Scientist: The target is tRNA threonylcarbamoyladenosine biosynthesis protein TsaE from a Saprospiraceae bacterium.

Target sequence: MKITEMLEVSLYMIKTYTICSVAEMHALPARLVEDFPGSTVWLLSGDLGAGKTTLVQGLAQHLHAADLVTSPTFSIVQPYLLPEDRWLYHLDLYRLKSAEEAIEIGIEDYLDSGEWCVVEWPELIEPWWLSGYLRLEIRIKTDGCREVSGQLVTLD

Starting minibinder: QSAKIKILRNFALDVFIFLQKMEKDGGKNKKEHRKMLKEMLKISKKMRKKFGKESPLIEQKLSNLDKVLEELLKELQ

Colleague: Every structure and binding change we discuss is a computational prediction, not an observation.

Scientist: I'm curious whether L8V+K61R holds the target more firmly than the starting design.

Colleague: No, about as firmly, by prediction. Val8, in the binder's first helix, rests on the target's Leu130, which leucine only grazed. In the third helix, Arg61 keeps lysine's hydrogen bonds to the target's Tyr133 and Trp129 backbone and reaches Val9, but loses the bond to the Glu126 backbone. Gains and losses may cancel, and the starting design remains the incumbent.

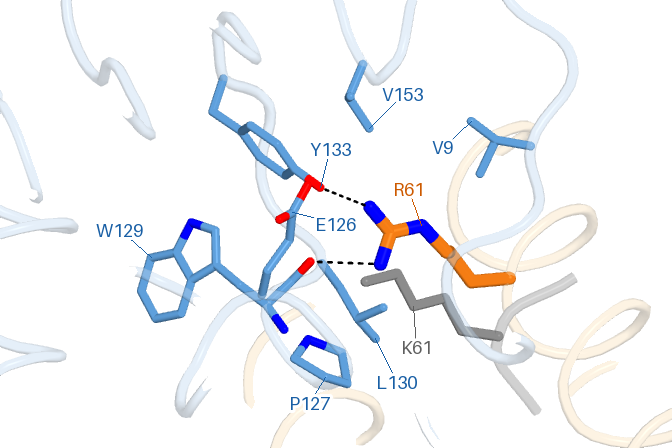
K61R near the target's Glu126, Trp129 and Tyr133, with the old side chain gray, the new one orange and target residues blue. Only one of the repeated predictions is pictured each time, with dashes for its possible hydrogen bonds; the text goes by what most predictions agree on, which may be fewer bonds.

Scientist: Would K6M+L8M+K61R be a stronger or a weaker candidate?

Colleague: Far weaker, the model suggests, with no reliable bound arrangement. The binder's Lys6 and Leu8 only brushed the target's Asp112 and Leu130, so their contacts explain little. Arg61 was just tolerated, which casts suspicion on the methionines without singling out either.

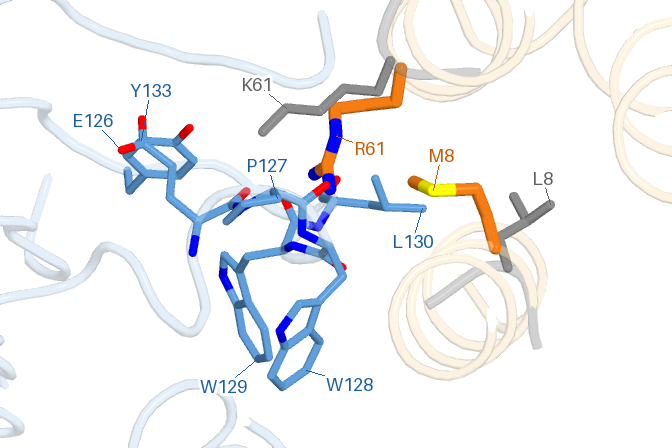
K61R and L8M, overlaid on the earlier pose, near the target's Trp128, Leu130 and Tyr133.

Scientist: Would N10D disrupt binding?

Colleague: No, predicted binding looks undisturbed. Asn10 on the first helix skimmed the target's Glu108, and aspartate puts a like charge beside it. A new salt bridge from the binder's Lys21 to the target's Glu100 may offset that repulsion. The incumbent stays.

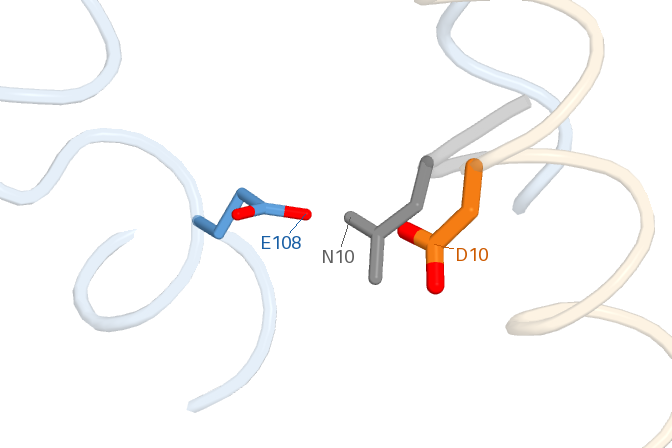
N10D beside the target's Glu108.

Scientist: How would you characterise the impact of A12L+E23D+K61R on the bound state?

Colleague: It is stabilised in the model, and this becomes the incumbent. Ala12 touched the target's Trp128, while leucine spans both Trp128 and Leu130, plausibly burying more of that hydrophobic loop. Asp23 just grazes the target's Met1, where glutamate had no lasting contact. Arg61 bonds to the target's Tyr133 and Glu126 backbone, though it nears the like-charged Arg135. Leu12 is an appealing explanation, but its effect isn't isolated.

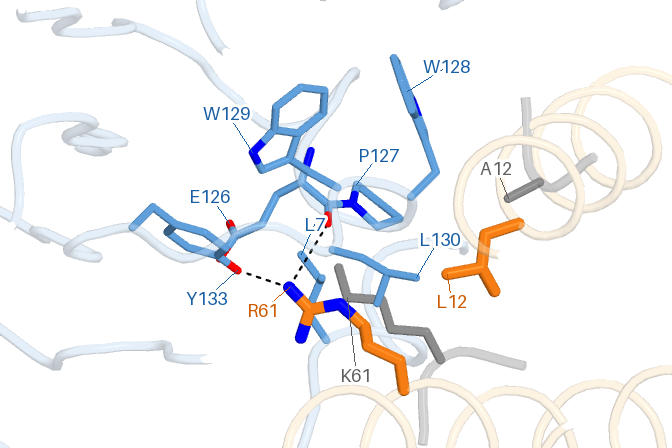
K61R and A12L against the target's loop from Glu126 to Leu130, with Tyr133.

Scientist: What happens when the binder carries I17Y+E71V?

Colleague: Predicted binding deteriorates sharply, leaving no dependable pose. Ile17 on the first helix lay against the target's Glu100, where tyrosine may be too bulky. Val71 removes a like charge near the target's Glu5, but valine is a poor helix former and replaces a side chain that touched the target's Met1. Either could be responsible.

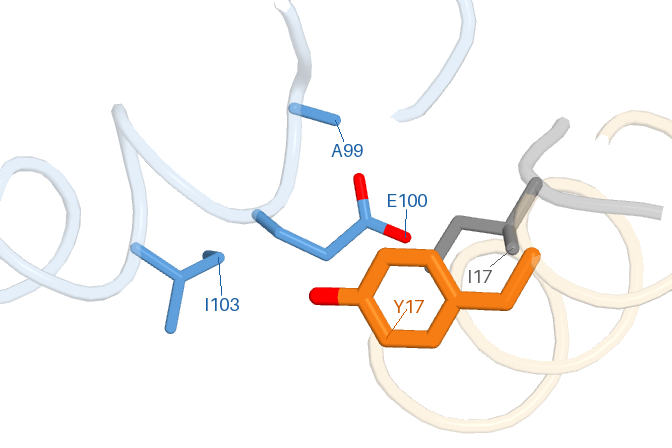
I17Y near the target's Ala99, Glu100 and Ile103.

Scientist: Does L8F+R9Q+L19R hold the target more firmly than the incumbent?

Colleague: No, far less firmly in the prediction, which finds no convincing complex. The binder's Arg9 formed salt bridges with the target's Glu108 and Asp112 and lay against Trp128 and Trp129. Neutral glutamine cannot replace those bridges. Still, Phe8 adds bulk by the target's Leu130 and Arg19 adds charge near its Ile3 and Met6, so the blame may be shared.

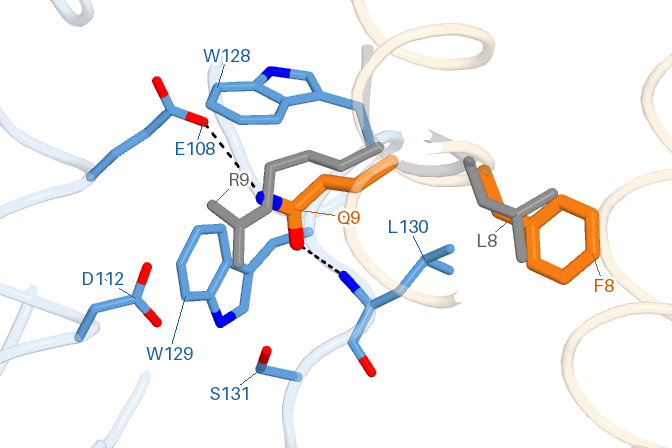
R9Q and L8F near the target's Glu108, Asp112, Trp128 and Leu130.

Scientist: Is L65M+L72F a stronger or a weaker candidate?

Colleague: Stronger, by prediction, and it takes over as incumbent. These third-helix leucines touched the target's Met6 and Met1, yet neither replacement keeps a steady contact. Elsewhere, the binder's Ile5 gains the target's Leu130, Lys21 pairs with Glu100, and the like-charge encounters at binder positions 61 and 71 disappear. Altered packing within the binder may seat it better.

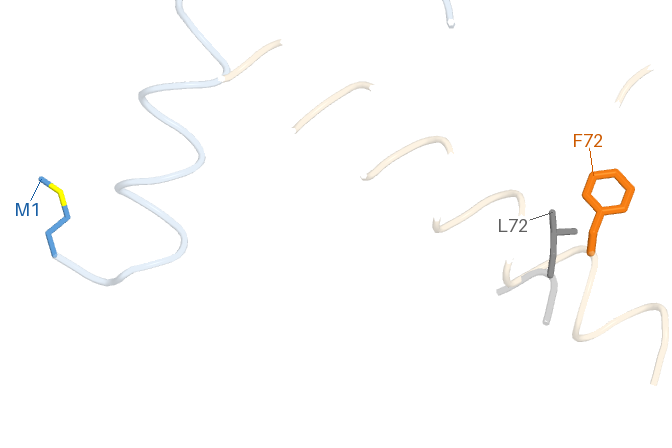
L72F near the target's Met1.

Scientist: Would P56Q+I58P+R61Q disrupt binding?

Colleague: Yes, severely in the model, with no trustworthy pose left. The binder's Pro56 rested on the target's Asp156, and Ile58 brushed Leu130 and Leu155. Moving proline further into the third helix could distort it, while Gln61 may fall short of arginine's hydrogen-bond partners. These effects can't be separated here.

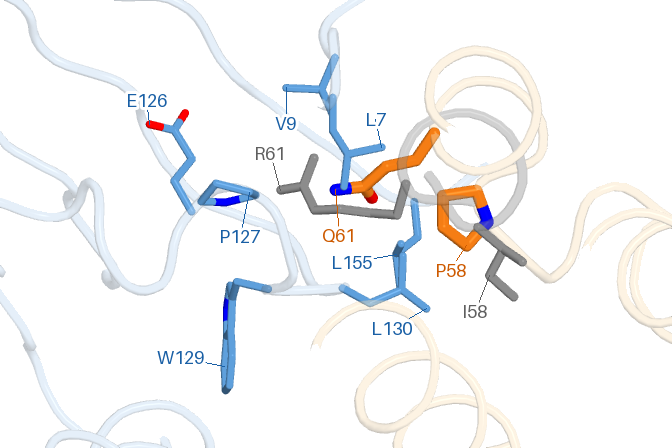
R61Q and I58P near the target's Glu126, Trp129, Leu130 and Leu155.

Scientist: How does V68T affect the bound state?

Colleague: It is essentially unaltered in the prediction. Val68 on the third helix had no persistent target contact, and the similarly shaped threonine touches the target's Met6 to no evident benefit. The incumbent keeps valine.

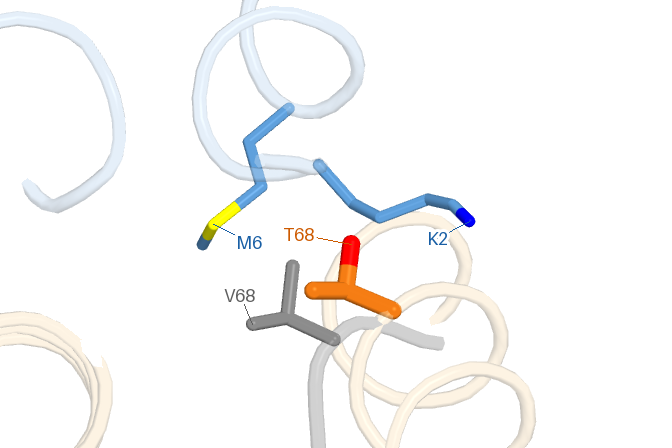
V68T near the target's Lys2 and Met6.

Scientist: What happens with L12M+P56N+I58V?

Colleague: Binding is predicted to deteriorate. Met12 keeps leucine's contacts with the target's Trp128 and Leu130. But Asn56 only skims the target's Asp156, where proline sat snugly, and the smaller Val58 loses its light touch on Leu130 and Leu155. The start of the third helix may loosen, though methionine's flexibility could also cost something.

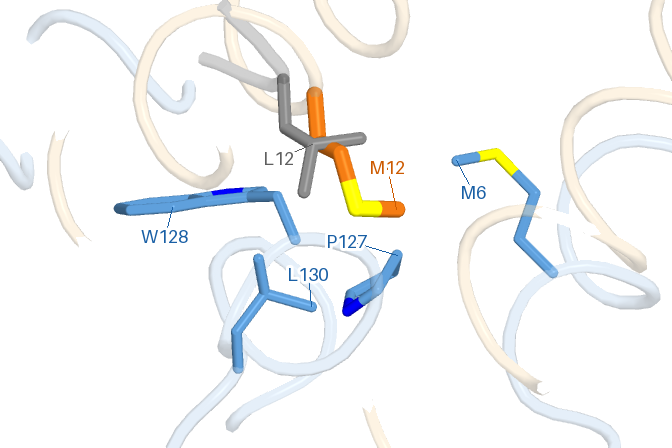
L12M beside the target's Trp128 and Leu130.

Scientist: I'd like to know whether N29P leaves the target more firmly bound.

Colleague: Yes, more firmly in the model, making it the incumbent. Neither residue at this binder loop position makes steady target contact. However, the binder's Phe16 and Asn64 now reach the target's Met6, and Asp23 meets Ile3. Proline may stiffen the loop and help position the helices against the target's N-terminal end.

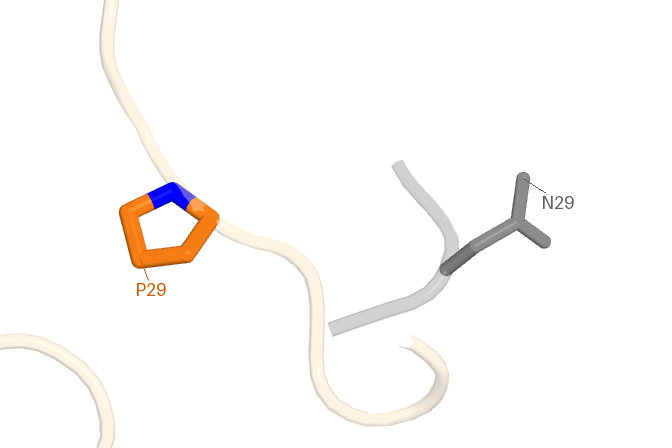
N29P, with the old binder overlaid on the new pose and no target residue close enough to draw.

Scientist: Would R9Y be a stronger or a weaker candidate?

Colleague: Much weaker, the prediction says. Tyrosine lies against the target's Trp129 and Leu130, but gives up arginine's contact with Trp128 and its salt bridges to Glu108 and Asp112. As this substitution stands alone, it suggests that aromatic packing can't replace the positive charge.

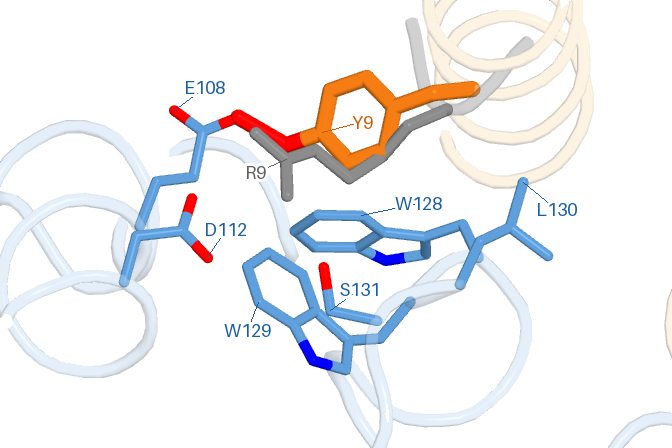
R9Y among the target's Glu108, Asp112, Trp129 and Leu130.

Scientist: Would R9W disrupt binding?

Colleague: Yes, predicted binding is badly disrupted, and no credible pose emerges. Tryptophan is bulky and uncharged, so it presumably leaves the target's Glu108 and Asp112 without a partner. Arginine seems to suit this site by offering both a charged tip and a long stem for the target's tryptophans.

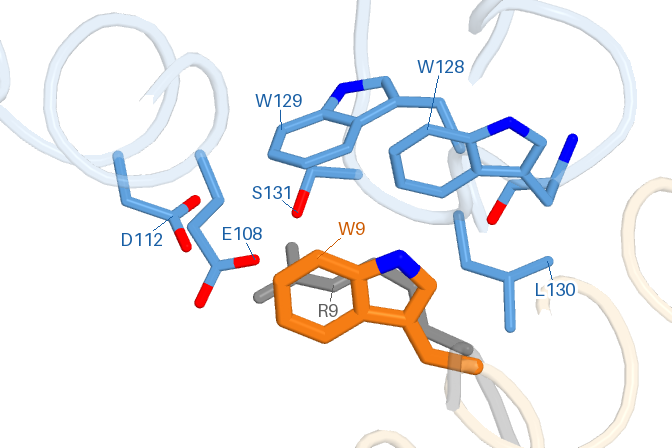
R9W near the target's Glu108, Asp112, Trp128 and Trp129.

Scientist: How would you characterise the impact of L13A+V68T?

Colleague: The modelled bound state is destabilised. Leu13 on the first helix covered the target's Ile103 and Trp128, while alanine reaches only Trp128, probably leaving a gap. V68T was neutral earlier, but this incumbent's Val68 rests on the target's Lys2. Threonine barely reaches it, and the binder's Glu71, Phe72 and Glu75 lose it too. Both substitutions may contribute.

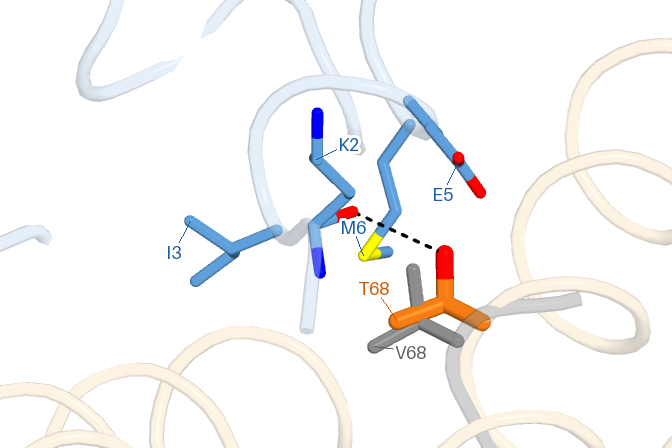
V68T near the target's Lys2, Ile3, Glu5 and Met6.

Scientist: What happens when the binder carries L8V alone?

Colleague: Predicted binding deteriorates. Valine sits against the target's Leu130, which leucine only brushed, so that contact doesn't explain the loss. Valine's lower helix propensity might matter, although the earlier variant pairing it with K61R came out level.

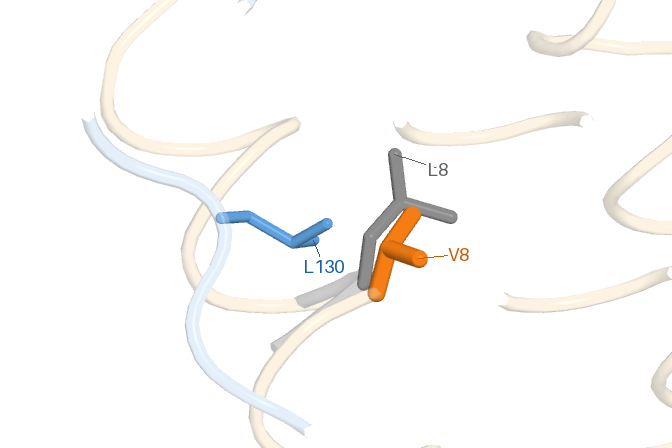
L8V beside the target's Leu130.

Scientist: Does R9Q+D23N+R61L hold the target more firmly than the incumbent?

Colleague: No, far less firmly by prediction, without any settled pose. Gln9 cannot form salt bridges with the target's Glu108 and Asp112, and the Leu61 side chain cannot hydrogen-bond to its Tyr133 or loop backbone. Asn23 is a milder change beside the target's Ile3. Losing both arginines is the likeliest cause.

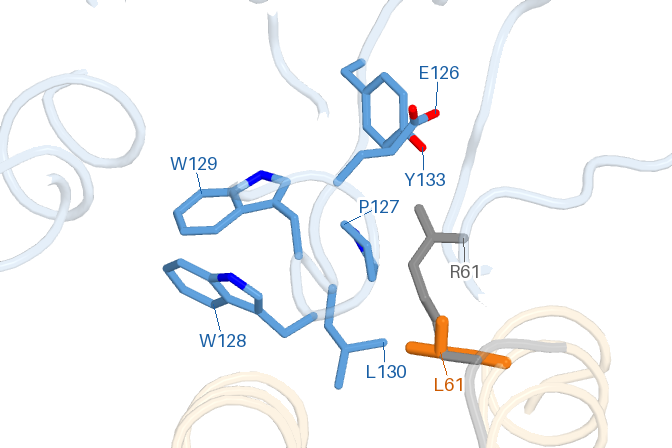
R61L, overlaid on the earlier pose, near the target's Glu126, Trp129 and Tyr133.

Scientist: Is R61V a stronger or a weaker candidate?

Colleague: Far weaker, according to the model. Arginine hydrogen-bonded to the target's Tyr133 and the backbone of Glu126 and Trp129, while lying along Pro127 and Leu130. Valine makes none of those bonds and merely grazes the target's Val9, Pro127 and Leu130. This position appears to need both reach and hydrogen-bond donors.

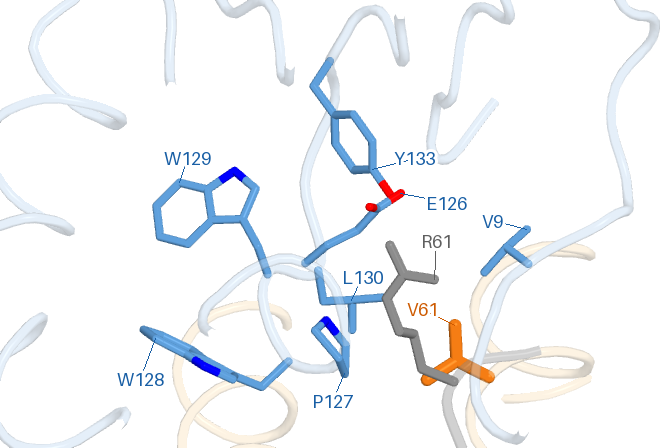
R61V near the target's Glu126, Pro127, Trp129, Leu130 and Tyr133.

Scientist: Would F11H disrupt binding?

Colleague: No, it looks undisturbed in the prediction. Neither ring at this first-helix position has a lasting target contact, which probably explains the tolerance despite some shifted contacts elsewhere. The incumbent stays.

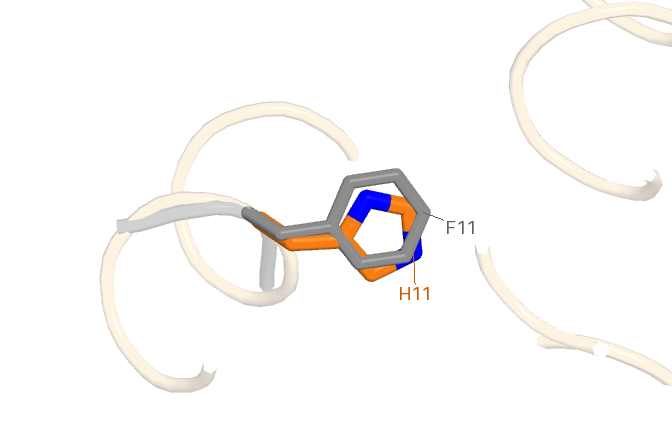
F11H, with no target residue close enough to draw.

Scientist: How does F16Y+E54D+S55M affect the bound state?

Colleague: It is predicted to be destabilised. Tyr16 keeps phenylalanine's contacts with the target's Ala99, Leu124, Pro127 and Trp128 and adds a hydrogen bond to the Glu123 backbone, but loses Ile3 and Met6. Met55 forfeits serine's hydrogen bond to the target's Leu155 backbone, and Asp54 loses a faint contact with that residue. The new bond apparently doesn't repay these losses, though no single substitution can be blamed.

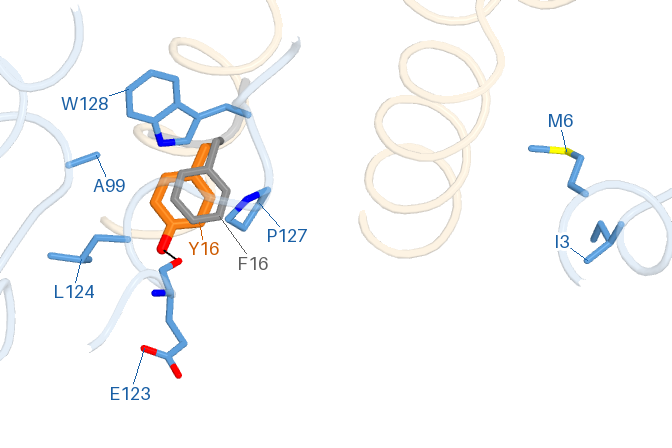
F16Y among the target's Ile3, Met6, Glu123, Leu124, Pro127 and Trp128.

Scientist: Which design comes out best overall?

Colleague: The one carrying A12L+E23D+N29P+K61R+L65M+L72F, which is predicted to bind far better than the start, with a confidently modelled interface.

Its sequence: QSAKIKILRNFLLDVFIFLQKMDKDGGKPKKEHRKMLKEMLKISKKMRKKFGKESPLIEQRLSNMDKVLEEFLKELQ

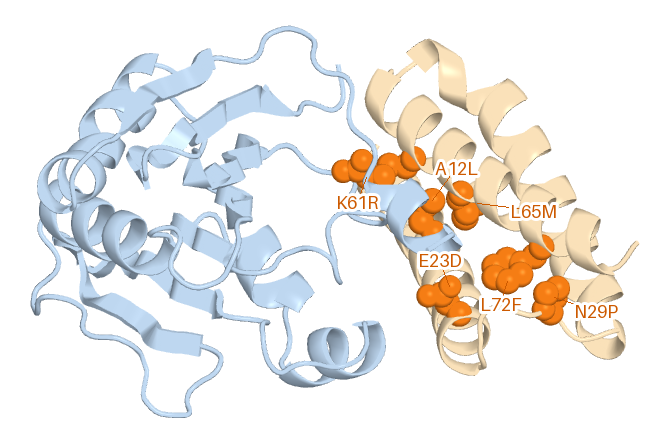
The final complex, with the target pale blue, the binder pale orange and side chains that differ from the start as orange spheres.

Scientist: So what does this target want from a binder?

Colleague: The predictions most clearly favor arginine at binder position 9, facing the target's Glu108 and Asp112, and a long hydrogen-bond donor, arginine or lysine, at 61, reaching Tyr133 and the nearby loop backbone. They also favor hydrophobic Leu12, Leu13 and Phe16 around the target's Trp128, though that evidence comes from combined substitutions. In the model, the binder's Ser55, Pro56 and Leu57 hold the target's C-terminal tail, while Lys21 and Glu75 pair with its Glu100 and Lys2. Proline at binder position 29 helps, apparently indirectly.

The predictions argue against aromatics at binder position 9 and valine at 61 or 8, and, less certainly, against shrinking Leu13, enlarging Ile17 or putting proline at 58. An added contact alone is no assurance of better predicted binding.